The binder covers a mostly helical surface of the twitching motility protein PilT from Verrucomicrobiales, where nonpolar side chains lie among glutamines, serines and a histidine. It is a minibinder of 79 residues. All structures and outcomes here are computed, with each predicted complex judged at its interface, and none is measured.

Target sequence: MAWVVDSCILLDIALADPQFGSASAQCVASRLADGVVACPVSQIEIVPQFGGQMAQVRHFLKQSGIQHHIDWIEADTEAAADGWAAYVKAKRAGQTLKRPIADIQIGGFALRFQDIITRNPDDFRPWFPGLVIIEP

Starting binder sequence: DDDDDDESEEIQRRFLRSVLLLVHARFQLSGGSPSEFKRALEEQLSQFEDEGFDADIIDEFKDRMRELVDEYDEELRRR

The binder's first helix supplies most of the starting contacts, while its second helix and a loop reach the target's H59 and Q63. Each round changes the best design so far and is compared with it.

Does the A25H variant bind more tightly or more loosely than the starting design?

Prediction: Far more loosely. The binder's A25, in the first helix, rests against the target's A25 and Q26. With histidine there, the binder cannot be placed reliably, which suggests too little room for a ring. Alanine stays.

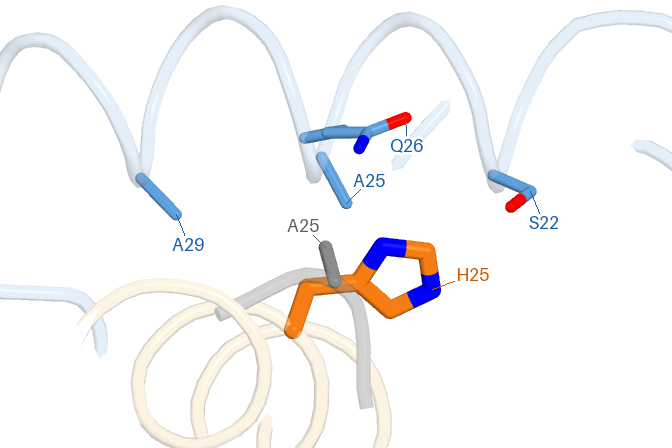
A25H near target S22, A25, Q26 and A29, with the old side chain gray, the new one orange and the target's residues blue. The close-ups each come from a single predicted structure, whose polar contacts are dashed; the discussion ignores those that don't recur across predictions.

Are R14F and Q28H together positive, negative or null for affinity?

Prediction: Strongly negative. Within the first helix, R14 touches target A14 and L15 and hydrogen-bonds to the backbone of target Q49, while Q28 hydrogen-bonds to target Q26. The variant yields no trustworthy complex and is dropped. Losing those bonds may matter, but neither substitution can be singled out.

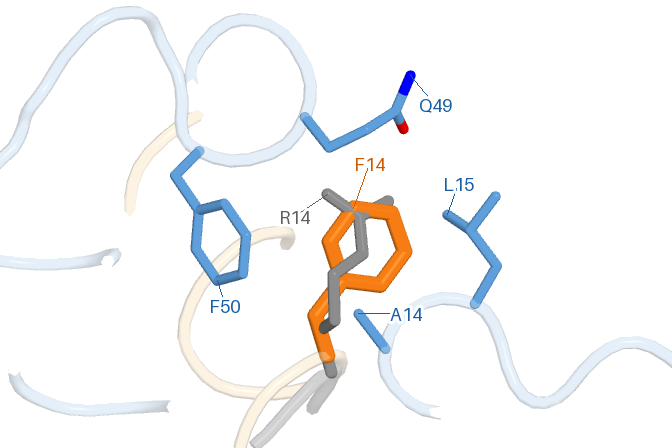
R14F beside target A14, L15, Q49 and F50.

Is binding lower or higher after R14I and F48S?

Prediction: Higher. Binder I14 gives up arginine's contacts with target L15 and Q49, keeps target A14 and reaches target F50, a plausible partner for a nonpolar side chain. In the second helix, S48 loses phenylalanine's contact with target Q63. Elsewhere, binder I11 gains target Q56, and binder E51 loses its hydrogen bond to target H59. Either substitution could be responsible, and both are carried forward.

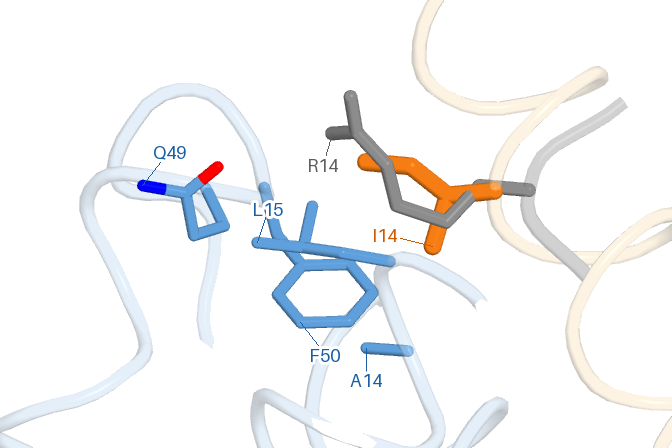
R14I beside target A14, L15, Q49 and F50.

With L21M and L29N, does the binder hold more tightly or more loosely?

Prediction: Much more loosely. Binder L21 lies against target I13, A16, G21 and A25, and methionine loses I13. Farther along the first helix, N29 exchanges leucine's contacts with target A29 and S30 for a hydrogen bond to the backbone of target Q26. That bond may not repay the lost packing. Both leucines stay.

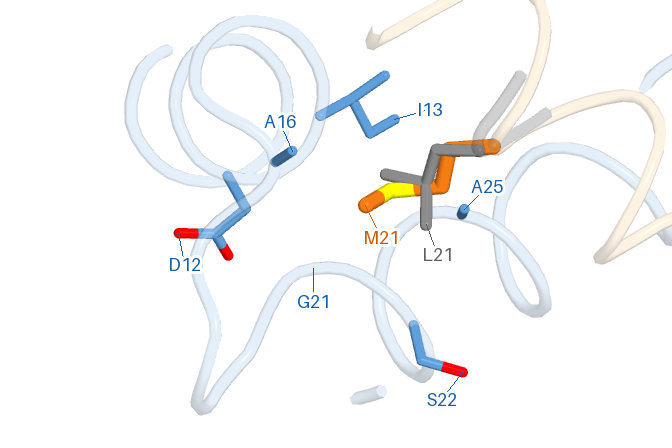
L21M among target I13, A16, G21 and A25.

How would you rate L21H with L22T: positive, negative or null?

Prediction: Strongly negative. Both binder leucines touch target I13 and A25, and L22 also meets target S64. No dependable binding arrangement emerges for the variant, so it is set aside. More polar side chains probably suit this largely nonpolar patch poorly.

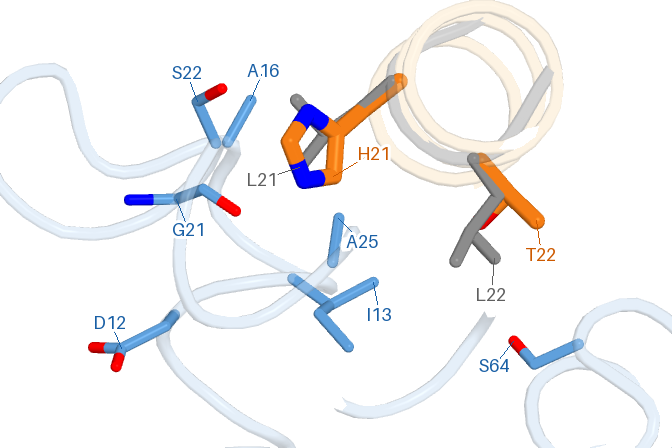
L21H and L22T laid onto the earlier design's pose, near target I13, A16, A25 and S64.

Does F15I leave binding lower or higher?

Prediction: Much higher. In the first helix, F15 contacts target F50, Q56, H59 and F60. Isoleucine keeps the last two and adds target Q63. Binder S18 now hydrogen-bonds to the backbone of target I13, binder Q28 bonds to target S22, and binder L22 reaches target V28, although binder L21 loses target A16 and G21. The smaller, branched side chain may let the whole helix settle differently. F15I is carried forward.

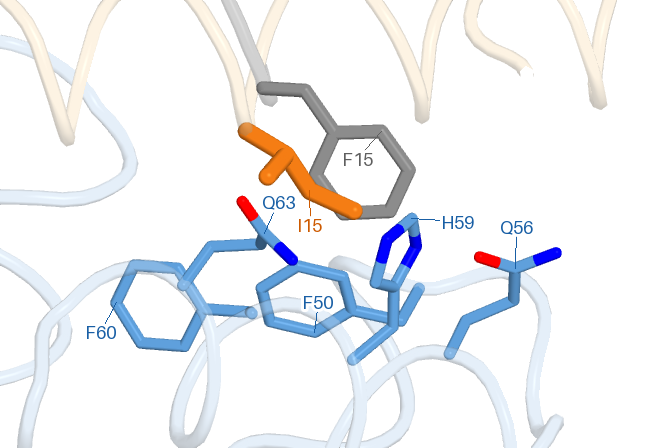
F15I among target F50, Q56, H59, F60 and Q63.

Does the R26P variant bind more tightly or more loosely than the best design so far?

Prediction: More loosely. Binder R26 only grazes target A29, and proline meets it more fully. However, binder Q28 loses its hydrogen bond to target Q26, and binder L29 loses target S30. Proline lacks the backbone hydrogen that helical bonding needs, so it may distort the first helix. Arginine stays.

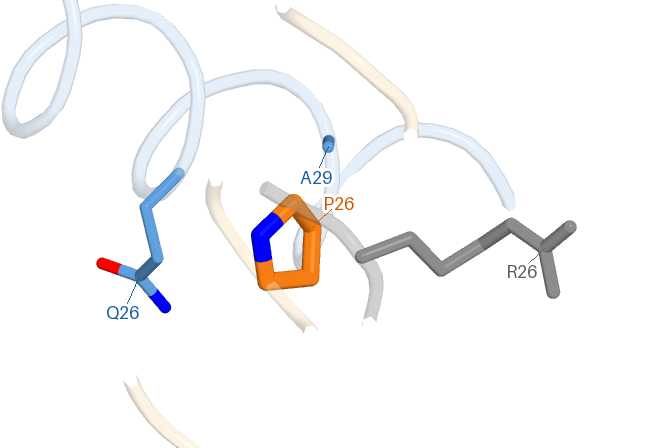
R26P near target Q26 and A29.

Is the effect of L21V with L29M positive, negative or null?

Prediction: Strongly negative. Binder L21 sits against target I13 and A25, whereas the shorter valine merely brushes A25. Binder M29 keeps target Q26 but loses S30. Hydrogen bonds from binder Q28 to target S22 and binder E51 to target Q63 also disappear, and new ones from binder Q44 to target Q63 apparently do not compensate. The pair is dropped.

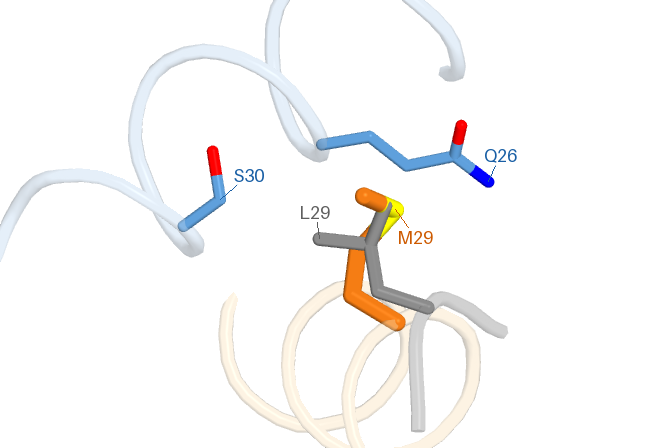
L29M beside target Q26 and S30.

Is binding lower or higher after I11V and R17Q?

Prediction: Lower. In the first helix, V11 retains isoleucine's contacts with target F50 and Q56. Binder Q17 still touches target A16 but lacks arginine's hydrogen bond to the backbone of target A14. That loss, or valine's smaller nonpolar surface, could explain the decline. Neither is kept.

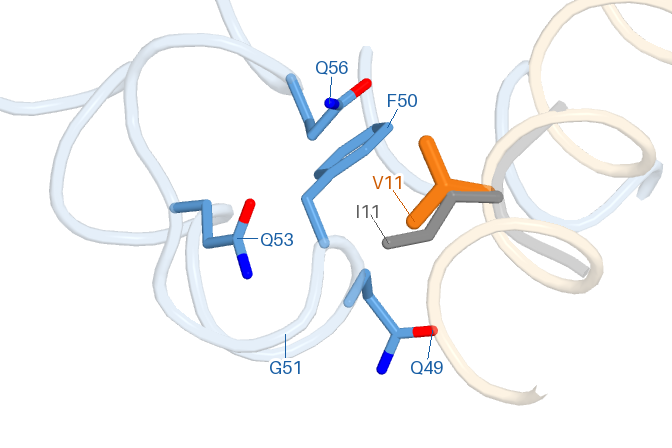
I11V near target Q49, F50 and Q56.

Do I11M and L22Y tighten or loosen binding?

Prediction: They loosen it greatly. Binder I11 meets target F50 and Q56, while binder L22 nestles among target A25, V28 and S64. Tyrosine may be too bulky there, but the modelled complex is too uncertain to show this, and methionine could contribute. Both are discarded.

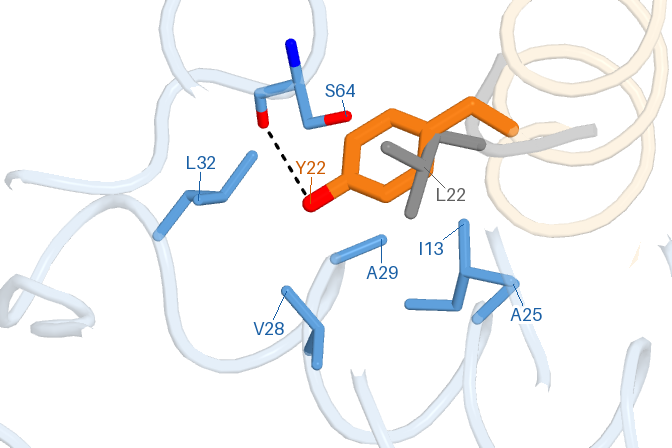
L22Y among target I13, A25, V28 and S64.

Would you call E7S positive, negative or null for affinity?

Prediction: Null, most likely. Binder E7, early in the first helix, only skims target G51, and serine makes no lasting contact. Binder F53 loses target Q63 at no apparent cost. Position 7 seems peripheral with either residue, and E7 stays.

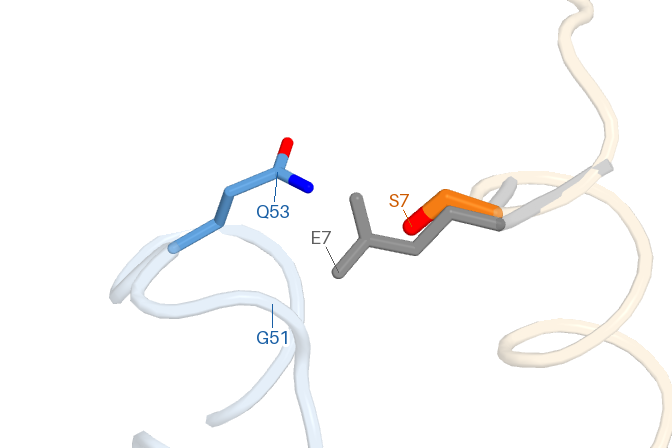
E7S near target G51 and Q53.

Is binding lower or higher with E7M and I15V?

Prediction: Much lower. Binder M7 reaches target Q56 and H59, which glutamate does not, and binder V15 keeps isoleucine's partners, target H59, F60 and Q63. Yet binder Q28 loses its bond to target S22, and binder F53 loses target Q63. Valine may fill its space less well, though the contacts do not clearly explain so large a drop. Neither is kept.

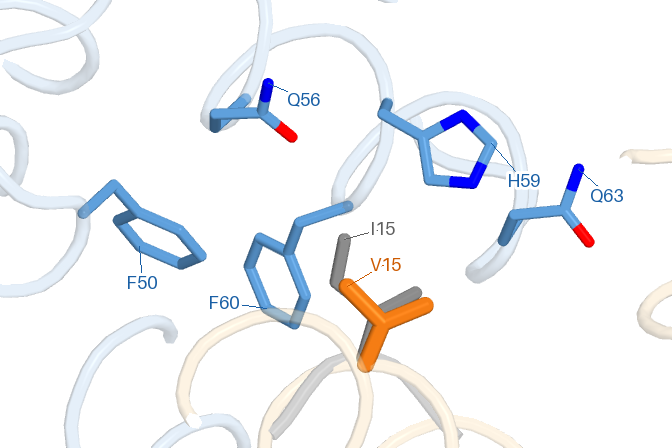
I15V among target F50, H59, F60 and Q63.

Does a variant with R17Y and S18H bind more tightly or more loosely?

Prediction: Far more loosely. Binder R17 and S18 hydrogen-bond to the target's backbone at A14 and I13, respectively. With two rings in their place, no reliable fit is found. Crowding where the first helix runs close to the target is a plausible cause. The pair is dropped.

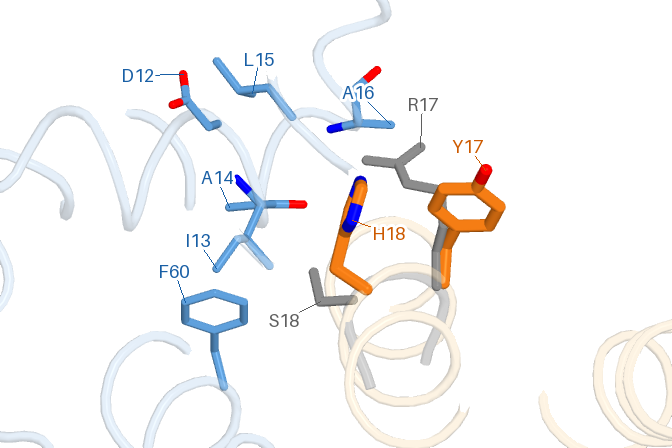
S18H and R17Y near target I13, A14, A16 and F60.

Are Q44K and Q47S together positive, negative or null?

Prediction: Positive, most likely. In the second helix, Q44 has only a glancing contact with target Q63, and Q47 by now has no persistent partner. Neither replacement contacts the target steadily. In the binder's loop, however, E51 gains a backbone hydrogen bond to target H59 and settles against target Q63. The benefit may be indirect, and both substitutions are carried forward.

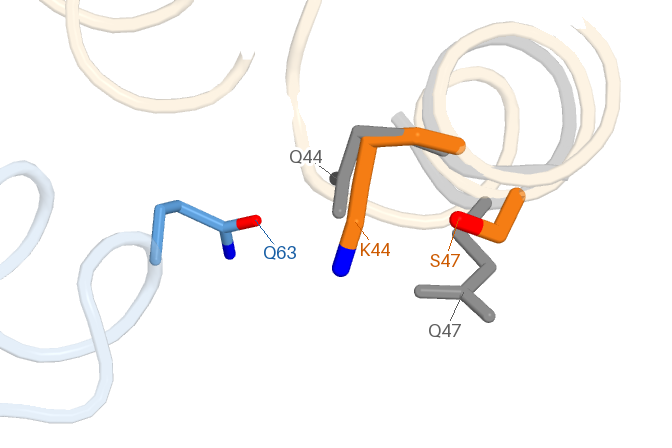
Q44K and Q47S near target Q63.

Is binding lower or higher after I14R and D54L?

Prediction: Much lower. Restoring binder R14 trades contacts with target A14 and F50 for contact with target L15 and hydrogen bonds to target Q49. Binder R17 also loses its hold on target A14 and A16. Loop position 54 has no stable target contact with either residue, though leucine could affect the binder itself. Both are rejected.

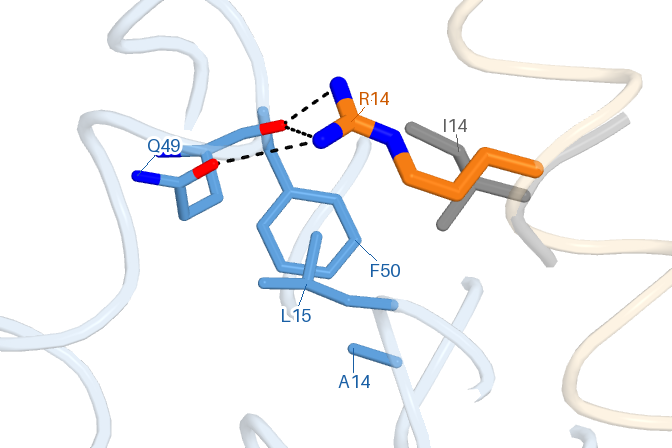
I14R beside target A14, L15, Q49 and F50.

Does I14R paired with S18A bind more tightly or more loosely?

Prediction: More loosely. Binder R14 again bonds to the backbone of target Q49 and loses target F50. Binder A18 touches target I13, A14 and F60 but has no hydroxyl to keep serine's bond to the I13 backbone. Both rounds that restore arginine fare worse, which suggests that isoleucine suits position 14, though neither isolates it. I14 and S18 stay.

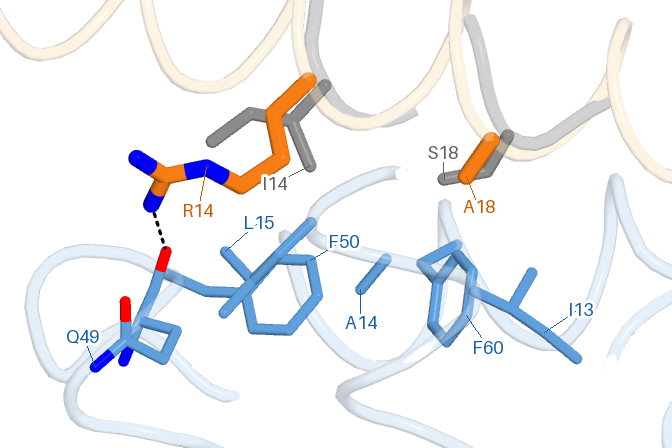
S18A and I14R among target I13, A14, Q49, F50 and F60.

How would you rate L20R with S48M: positive, negative or null?

Prediction: Negative, most likely. Position 20 in the first helix has no steady partner before or after, while binder M48 gains a contact with target Q63 that serine lacks. Despite some other gains, binder L21 loses target I13, binder Q28 its bond to target S22, and binder E51 its backbone bond to target H59. Bulk at position 48 may shift the interface, but L20R could also be responsible. Neither is kept.

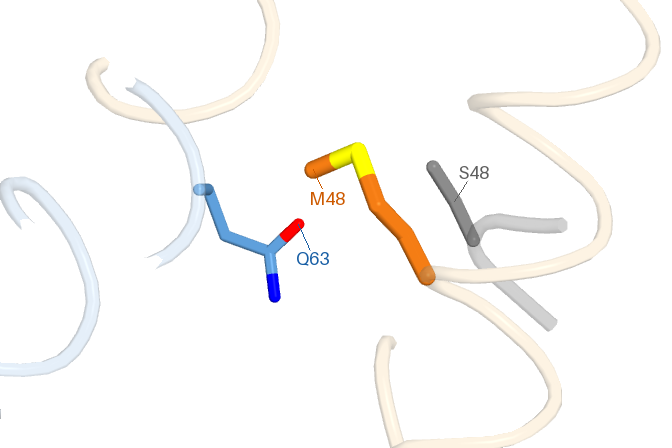
S48M beside target Q63.

The best design overall carries R14I, F15I, Q44K, Q47S and F48S. It is predicted to bind far better than the start, with a confidently modelled interface.

Final binder sequence: DDDDDDESEEIQRIILRSVLLLVHARFQLSGGSPSEFKRALEEKLSSSEDEGFDADIIDEFKDRMRELVDEYDEELRRR

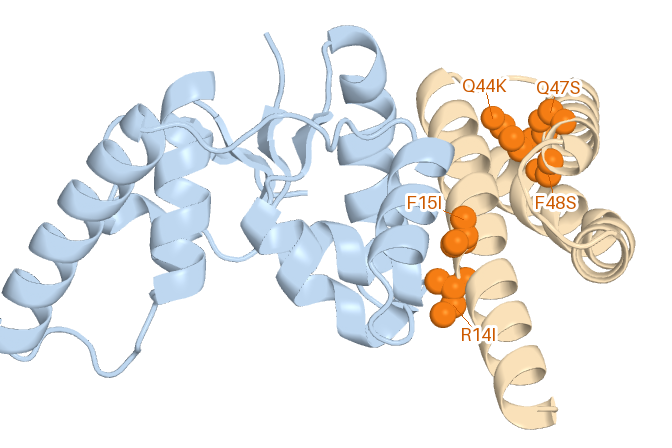
The whole final complex, with the target pale blue, the binder pale orange and the side chains that differ from the start as orange spheres.

Against this target, the predictions favor a helix with closely fitting aliphatic side chains. Isoleucines at binder positions 11, 14 and 15 cover the region around target F50, H59 and F60, with the clearest evidence at 15. Binder L21 and L22 cover target I13, A25 and V28, followed by a small alanine at binder position 25 and leucine at 29.

The favored polar contacts run from binder R17 and S18 to the target's backbone, from binder Q28 to target S22 and Q26, and from binder E51, alongside F53, to target H59 and Q63. The second helix does well in the predictions with K44, S47 and S48, none in steady contact.

The predictions disfavor histidine at binder position 25 and proline at 26. Less certainly, because these changes come in pairs, they disfavor rings at 14, 17, 18 or 22, arginine at 14, valine at 11, 15 or 21, and polar residues or methionine in place of the interface leucines.